# Changing a nanobody against TonB, round by round

The target is protein TonB from Chromatiaceae: MHAGTTPSKRTESRTEQTGVDRPARPIAGNPPPRYPRRARRQGVEGRVLIRVVVGADGRVGATTLIESSGHRLLDDAALRAVARWRFAPAWQAGRAVAAQLTVPVIFRLESG

The starting nanobody, numbered sequentially like the target, is: EVQLVESGGGLVQAGGSLRLSCAASGFTFSLANVYWYRQAPGKEREWVAAITVTGSTFYADSVKGRFTISRDNSKNTVYLQMNSLKPEDTAVYYCNVLVVRPSSPPKDYWGQGTQVTVSS

Structure prediction before any mutation:
Amino acid sequence: MHAGTTPSKRTESRTEQTGVDRPARPIAGNPPPRYPRRARRQGVEGRVLIRVVVGADGRVGATTLIESSGHRLLDDAALRAVARWRFAPAWQAGRAVAAQLTVPVIFRLESG
Amino acid sequence: EVQLVESGGGLVQAGGSLRLSCAASGFTFSLANVYWYRQAPGKEREWVAAITVTGSTFYADSVKGRFTISRDNSKNTVYLQMNSLKPEDTAVYYCNVLVVRPSSPPKDYWGQGTQVTVSS
């Protein structure tokens, strides 16, 4: 029986040894998520986590619900808002690059 | 009123360690991703590390393996453990959160910063 050893290849690149130098971030002026009227009336609260792929052009690509609030109305409101947002893109080695960002959206009724 | 206060900076020799803290008031860290940035004189602010609400951690390549971000939600505090410090780590270090709530535009909050100086 041959024990297969997976070759380990160490690639050294002085210009490519970094992750992002600046993460993507939403721009000022993006419209906020709207609290759904039925959820507000019913006292429904929660947190939604959305993974957003931000292109090098700052536009939203894929969005993925990675943590549900447990309430579809809140989840849908958060996804709809974030899908239309604009971002400052991530940067790496002096260039804008596509990157992911986790966006938490918090639905609370009385406190900031 | 969200406020972030960094502490733990100082002067240290190359190869040394420092632990930075970021304490929040008016806000609960369990509700946000938390970021560390740094800015050296005359340079743009650069991202250093992040910890998500789920506890996933991310590091800029220049600090990976040397810096560790962590959070203690019971103390409403995030930490940046900095080991094997180099003179190029000299900067003011800032913590930052992005807060997304209904009916308010997304907003970044920044601390005042804490100076880290690494001498050769």
């Amino acid at each position: 029986m041959h024990a297969g050893t997976t070759p380990s290849k160490r690639t050294e690149s002085r210009t490519e040894q970094t992750g992002v130098d600046r993460p993507a971030r939403p721009i000022a002026g993006n419209p906020p998520p709207r609290y759904p009227r039925r959820a507000r009336r019913q006292g429904v609260e929660g947190r939604v986590l959305i993974r957003v792929v931000v292109g090098a052009d700052g536009r939203v690509g894929a969005t993925t619900l990675i943590e549900s609030s447990g309430h579809r109305l809140l989840d849908d409101a958060a996804l709809r808002a974030v899908a239309r947002w604009r971002f400052a893109p991530a940067w790496q080695a002096g260039r804008a690059v596509a990157a992911q960002l986790t966006v938490p959206v918090i639905f609370r009724l009385e406190s900031g | 009123e969200v406020q972030l206060v960094e502490s733990g900076g100082g002067l240290v020799q190359a190869g040394g360690s420092l632990r930075l803290s970021c304490a929040a008031s008016g806000f609960t860290f369990s509700l946000a991703n938390v970021y560390w940035y740094r800015q050296a004189p005359g340079k743009e602010r650069e991202w250093v590390a992040a910890i998500t609400v789920t506890g996933s951690t991310f590091y800029a390549d220049s600090v990976k393996g040397r810096f560790t971000i962590s959070r203690d939600n019971s103390k409403n505090t995030v930490y940046l453990q900095m080991n094997s410090l180099k003179p190029e780590d000299t900067a003011v270090y800032y913590c930052n959160v992005l807060v997304v709530r209904p009916s308010s535009p997304p907003k970044d909050y920044w601390g005042q910063g804490t100076q880290v100086t690494v001498s050769s």

All structures here are models, and the effects on binding are estimates that no experiment has tested.

## Round 1: N33->A + T54->K

The binder's N33, in CDR1, hydrogen-bonded to the backbone of target T102, while T54 in CDR2 only grazed target L49. Carrying N33->A + T54->K, the binder was predicted to underperform the starting design by a wide margin. No reliable pose emerged. Alanine cannot make that side-chain hydrogen bond, a plausible cost, though the lysine may also have contributed. The starting sequence remained the working design.

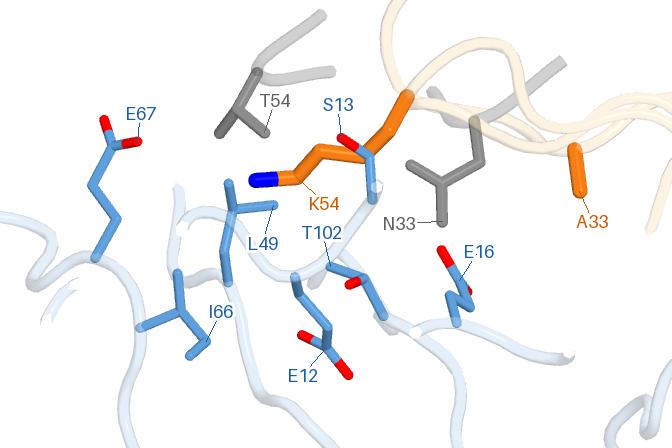
N33->A + T54->K near target L49, I66 and T102, with old side chains gray, new ones orange and target residues blue. Here and below, any dashes link polar atoms that lie close in one sampled model; some don't hold up in repeat predictions, and the text doesn't count them.

## Round 2: N96->Y + L98->Y

Consider N96->Y + L98->Y in CDR3, where N96 hydrogen-bonded to target R25 and L98 rested on target P26. Relative to the working design, predicted affinity was lowered, and the pair was dropped. The model gave no dependable pose, so crowding by two neighboring tyrosines was only a guess.

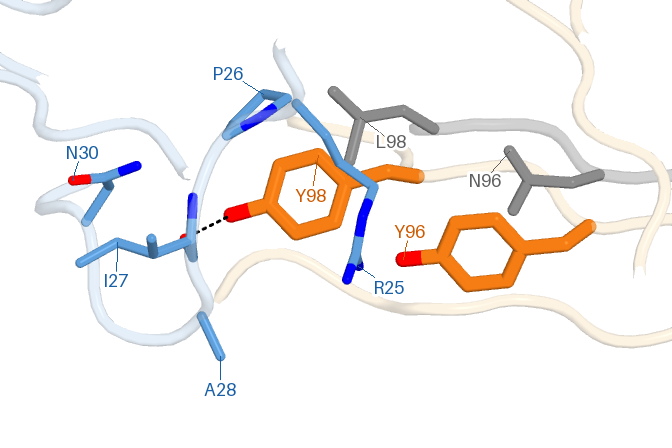
N96->Y + L98->Y beside target R25, P26 and N30.

## Round 3: A32->L + N33->F

A32->L + N33->F enlarged two CDR1 residues: A32, which brushed target P104, and N33, the partner of target T102. The computed effect was unfavorable, and neither was kept. Again the pose was uncertain. Like alanine, phenylalanine lacks a polar group to offer the target's backbone, which may have mattered.

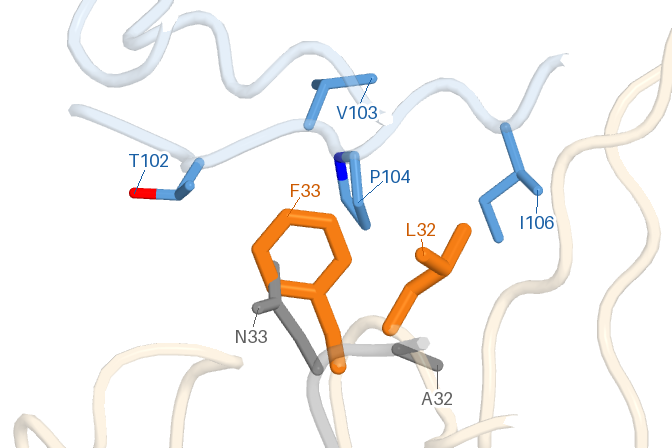
A32->L + N33->F laid onto the earlier pose, with target T102, V103, P104 and I106.

## Round 4: L31->I + F58->R

L31 in CDR1 lay against target I106, and F58 in CDR2 had no lasting contact. L31->I + F58->R was flagged by the prediction as probably much tighter, and became the working design. I31 still met target I106, R58 just reached target Q100, and the binder's Y37 lost its hydrogen bond to target R25. These contacts did not explain so large a gain, nor show which change produced it.

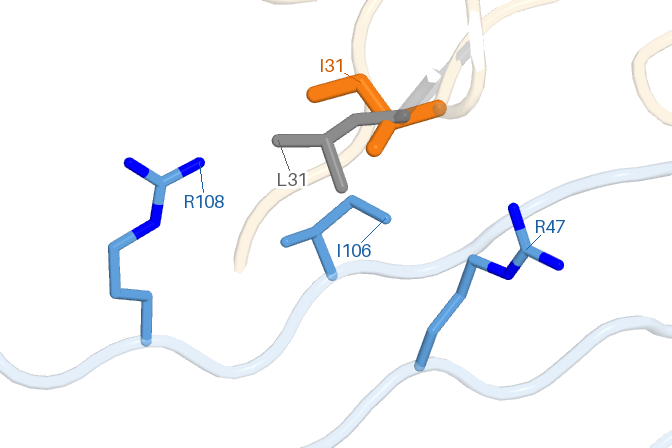
L31->I among target R47, I106 and R108.

## Round 5: R101->Y + P102->Y

In CDR3, R101 skimmed target P32, P33 and I106, while P102 sat against target Y35 and F107. The R101->Y + P102->Y form was predicted to grip less tightly and was set aside. Yet Y101 packed against target I106, and Y102 kept both aromatic partners while adding a backbone hydrogen bond to that isoleucine. Losing proline's rigidity may have outweighed the added contacts.

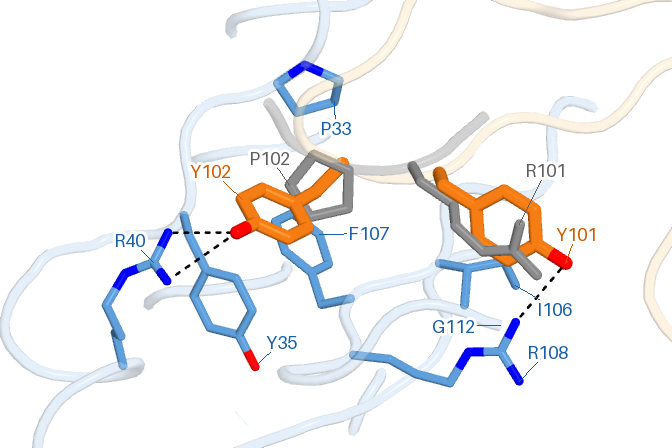
R101->Y + P102->Y with target P33, Y35, I106 and F107.

## Round 6: N33->D + R101->L

N33->D + R101->L revisited the binder's link to target T102 and its light touch on target P32, P33 and I106. This binder was predicted to far outperform the working design, and replaced it.

D33 kept the backbone hydrogen bond, added another to target T102 itself, and packed against target L101 and T102. Binder L101 stayed peripheral. Nearby, binder I31 moved from target I106 to R47 and L49, V53 moved from target L49 to T102, and S30 lost its bond to target R47. Aspartate's carboxylate, a good acceptor for both backbone NH and threonine hydroxyl, plausibly helped. Both changes also removed net positive charge, which may suit this arginine-rich target.

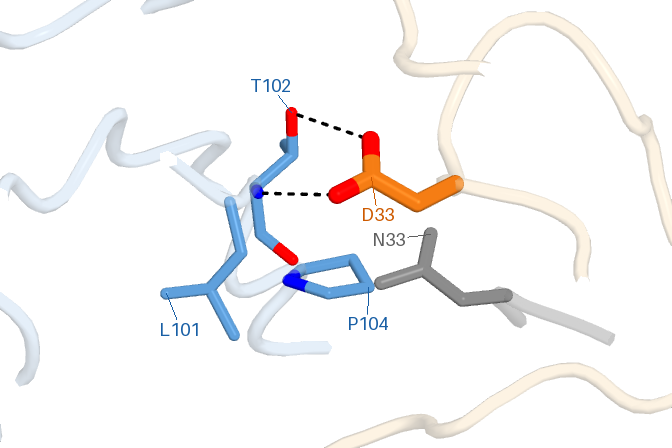
N33->D against target L101, T102 and P104.

## Round 7: T52->H + L98->G

Consider T52->H + L98->G, with T52 in CDR2 grazing target Q100 and L98 covering target P26. Predicted affinity fell sharply, so the working design stood. H52 remained marginal, while G98 left the proline and only brushed target P104. Binder D33, Y59 and D61 also lost contacts with target L101, Q92 and A93, respectively. Removing a hydrophobic side chain probably left a gap and loosened the loop.

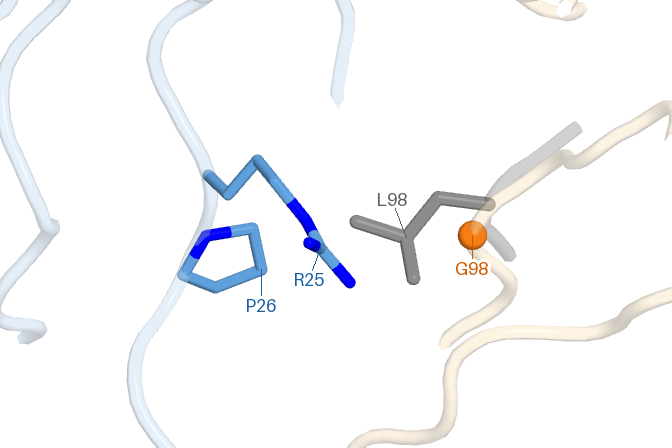
L98->G near target R25 and P26.

## Round 8: T54->L + S104->I

By now binder T54 had no steady partner, and S104 in CDR3 scarcely reached target P32. For T54->L + S104->I, the computed effect was about neutral, and the pair was not adopted. L54 found target I66, while I104 stayed marginal. Extra hydrophobic contact at the rim apparently added little.

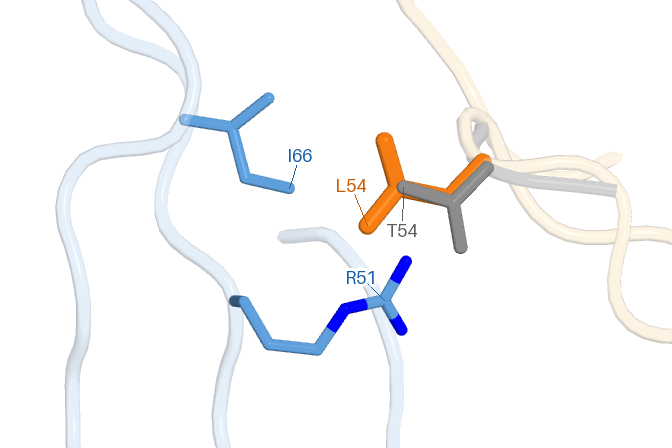
T54->L near target R51 and I66.

## Round 9: D33->N + S104->F

D33->N + S104->F altered the residue doubly bonded to target T102 and the serine beside target P32. The prediction flagged it as probably much looser, and it was discarded. The pose shifted, with N33 keeping only the backbone bond and leaning on target P104, while binder I31 returned to target I106. F104 made only glancing contacts. This partial reversal of round 6 pointed toward aspartate's importance, although the phenylalanine could share responsibility.

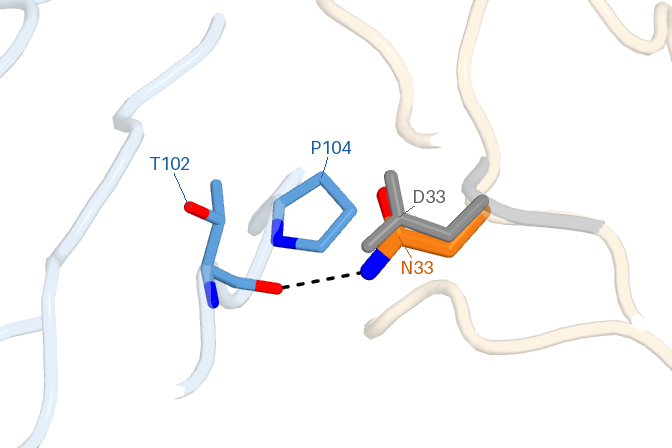
D33->N with target T102 and P104, the old binder laid onto the new pose.

## Round 10: R58->F + S103->D

In the working design, R58 now hydrogen-bonded to target Q92, and S103 in CDR3 paired backbone to backbone with target P33. The R58->F + S103->D form was expected to hold less tightly and was not kept. D103 preserved the pairing and gained a salt bridge to target R40 and a bond to the backbone of target Y35. However, F58 found no stable partner, the pose moved, and binder Y59 and D61 lost contacts with target Q92 and A93. Releasing that loop probably cost more than the salt bridge returned.

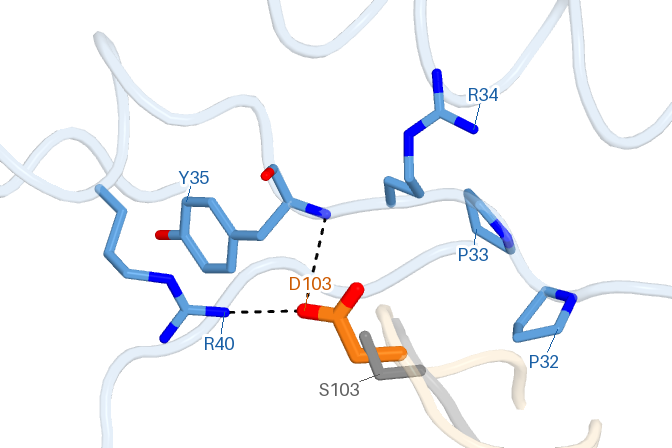
S103->D with target P33, Y35 and R40.

## Round 11: Y59->F + L101->V

Y59 in CDR2 bonded through its backbone to target Q92, and binder L101 lightly touched target P32, P33 and I106. With Y59->F + L101->V, the binder roughly matched the working design in predicted binding and did not replace it. Both positions kept their contacts, as one would expect when a bond uses the backbone or a side chain is barely engaged.

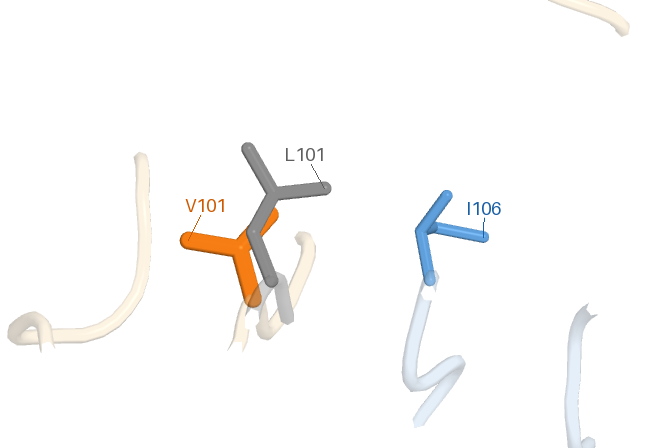
L101->V beside target I106.

## Round 12: D33->Q + S103->R

Consider D33->Q + S103->R, at the binder's links to target T102 and P33. Modeled affinity was greatly lowered, and both were dropped. The longer, neutral Q33 kept the bond to the backbone of target T102 but lost the second one. R103 gave up the backbone pairing and brought positive charge close to target R40. Either defect could have hurt.

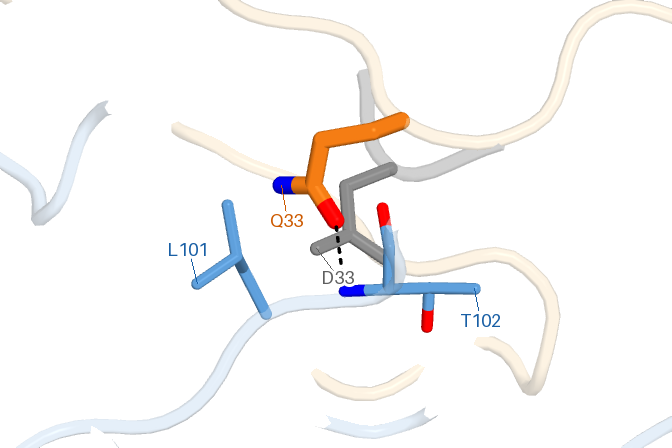
D33->Q against target L101 and T102.

## Round 13: I31->V + V100->L

I31 rested on target R47 and L49. V100 in CDR3 nestled among target P33, W85, V103 and V105, with backbone bonds to target P104 and I106. The predicted effect of I31->V + V100->L was strongly unfavorable, leaving the working design unchanged. V31 kept both partners, but L100 retained only target W85 and V103 and lost the backbone bonds. This suggested a pocket fitted to valine, whose branching near the backbone also favors strand pairing.

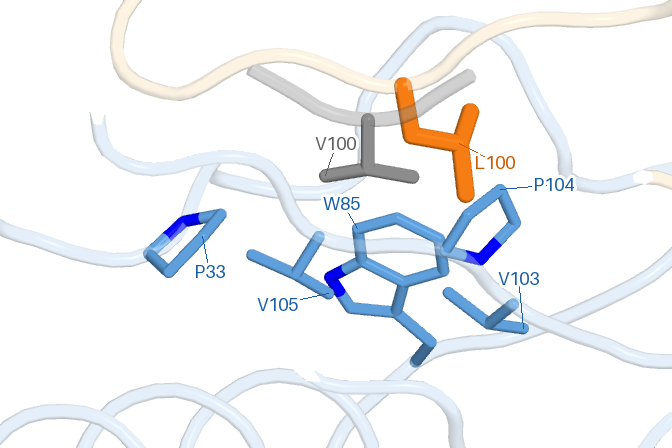
V100->L among target P33, W85, V103, P104 and V105.

## Round 14: R58->Y + V100->F

R58->Y + V100->F put aromatic rings in place of the arginine bonded to target Q92 and the valine enclosed beside target W85. It was flagged as probably far looser in the prediction and went no further. No trustworthy pose was found. Phenylalanine may have overfilled the pocket, though the arginine was lost too.

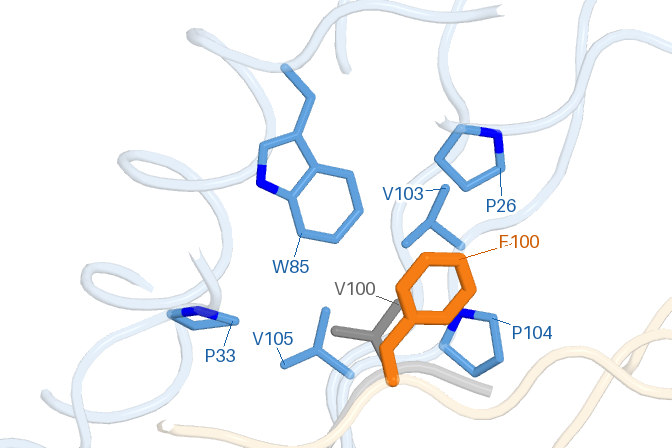
V100->F with target P26, P33, W85, V103 and V105.

## Round 15: L98->Y + S103->M

Binder L98 lay on target P26, and S103 paired with target P33. The L98->Y + S103->M form was predicted to grip less tightly and was passed over. Y98 reached both target P26 and W85, but M103 lost the pairing and merely grazed target E110. The pose shifted, costing contacts with target Q92, A93 and L101. The wider aromatic contact apparently did not offset these losses.

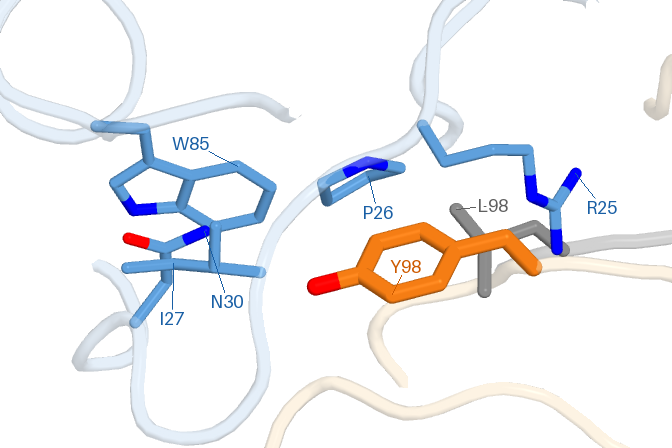
L98->Y with target R25, P26, N30 and W85.

## Round 16: I31->L + R58->Y

I31->L + R58->Y changed the binder's contacts with target R47 and L49 and with target Q92. This binder was predicted to fall far short of the working design, which was retained. L31 kept both partners, whereas Y58 only brushed target T18. The pose moved, and binder Y59 and D61 both lost their bonds to target Q92. As in round 10, an aromatic at 58 accompanied release of this loop, implicating the missing arginine.

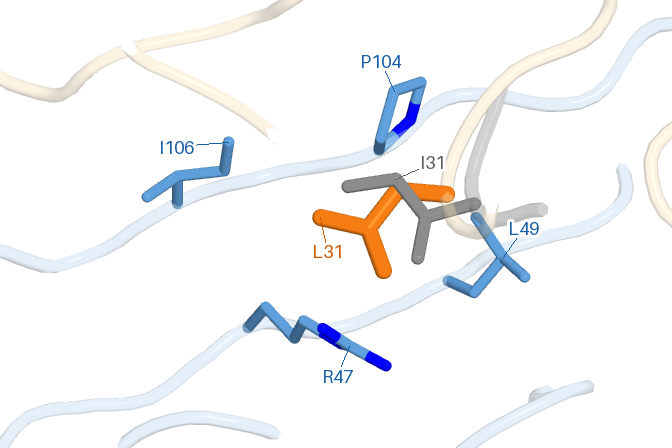
I31->L among target R47, L49, P104 and I106.

## Round 17: T54->I + V100->T

Consider T54->I + V100->T, pairing a position without steady contacts with the valine in the target's hydrophobic pocket. Predicted affinity was lowered, and neither change was carried forward. I54 gained target R51 and I66, but T100 kept only packing on target W85 and the backbone bond to target I106. Threonine has valine's shape, so its hydroxyl was probably ill suited to these nonpolar surroundings.

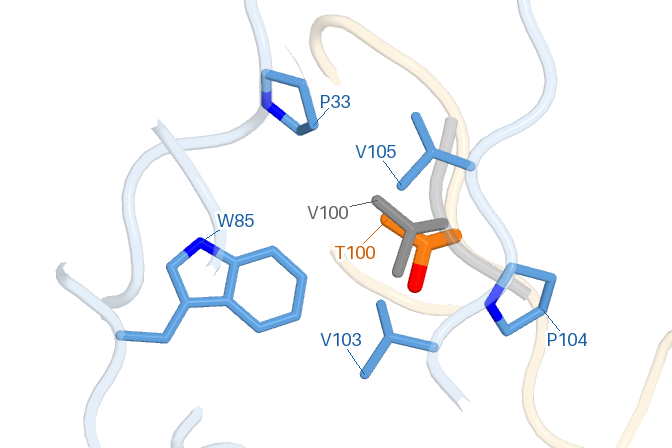
V100->T among target P33, W85, V103, P104 and V105.

## Round 18: A32->M + L98->F

Binder A32 only just met target P104, while L98 packed against target P26. The computed effect of A32->M + L98->F was roughly neutral, so the working design stayed. M32 had no consistent partner, and F98 spread across target R25, P26 and L101. Position 98 could evidently accommodate a ring, without a clear benefit in this pairing.

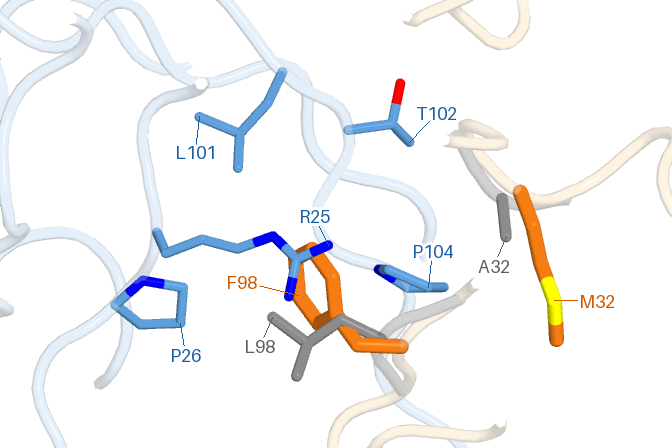
A32->M + L98->F with target R25, P26, L101, T102 and P104.

## The resulting design

The best design came from round 6 and carried L31->I + N33->D + F58->R + R101->L. It had a confidently modeled interface and was predicted to bind far better than the start.

Its sequence was: EVQLVESGGGLVQAGGSLRLSCAASGFTFSIADVYWYRQAPGKEREWVAAITVTGSTRYADSVKGRFTISRDNSKNTVYLQMNSLKPEDTAVYYCNVLVVLPSSPPKDYWGQGTQVTVSS

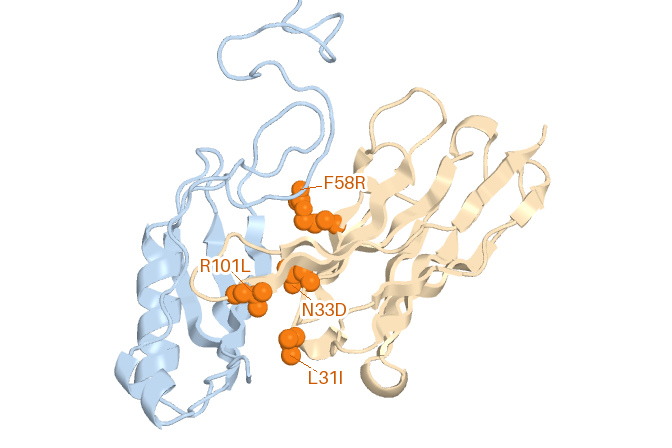
The whole final complex, with the target pale blue, the binder pale orange and the changed side chains as orange spheres.

## What this target wants

The predictions favored three main anchors on the binder: valine at 100, filling the pocket by target W85 while pairing with the target's strand; aspartate at 33, doubly bonded to target T102; and arginine at 58, holding target Q92 alongside binder Y59 and D61.

Support came from an aliphatic residue at 31 against target R47 and L49, leucine or phenylalanine at 98 over target P26, proline at 102 against target Y35 and F107, and serine at 103 pairing with target P33. Binder Y35 and W47 covered the stretch around target P23, and D108 formed a salt bridge with target R25. Binder positions 54, 59, 101 and 104 tolerated some hydrophobic swaps without predicted gain.

Although changes always came in pairs, the predictions argued against larger or polar residues at 100, neutral ones at 33, aromatics at 58, glycine at 98 and positive charge near target R40. They favored preserving the anchors over adding contacts at the rim.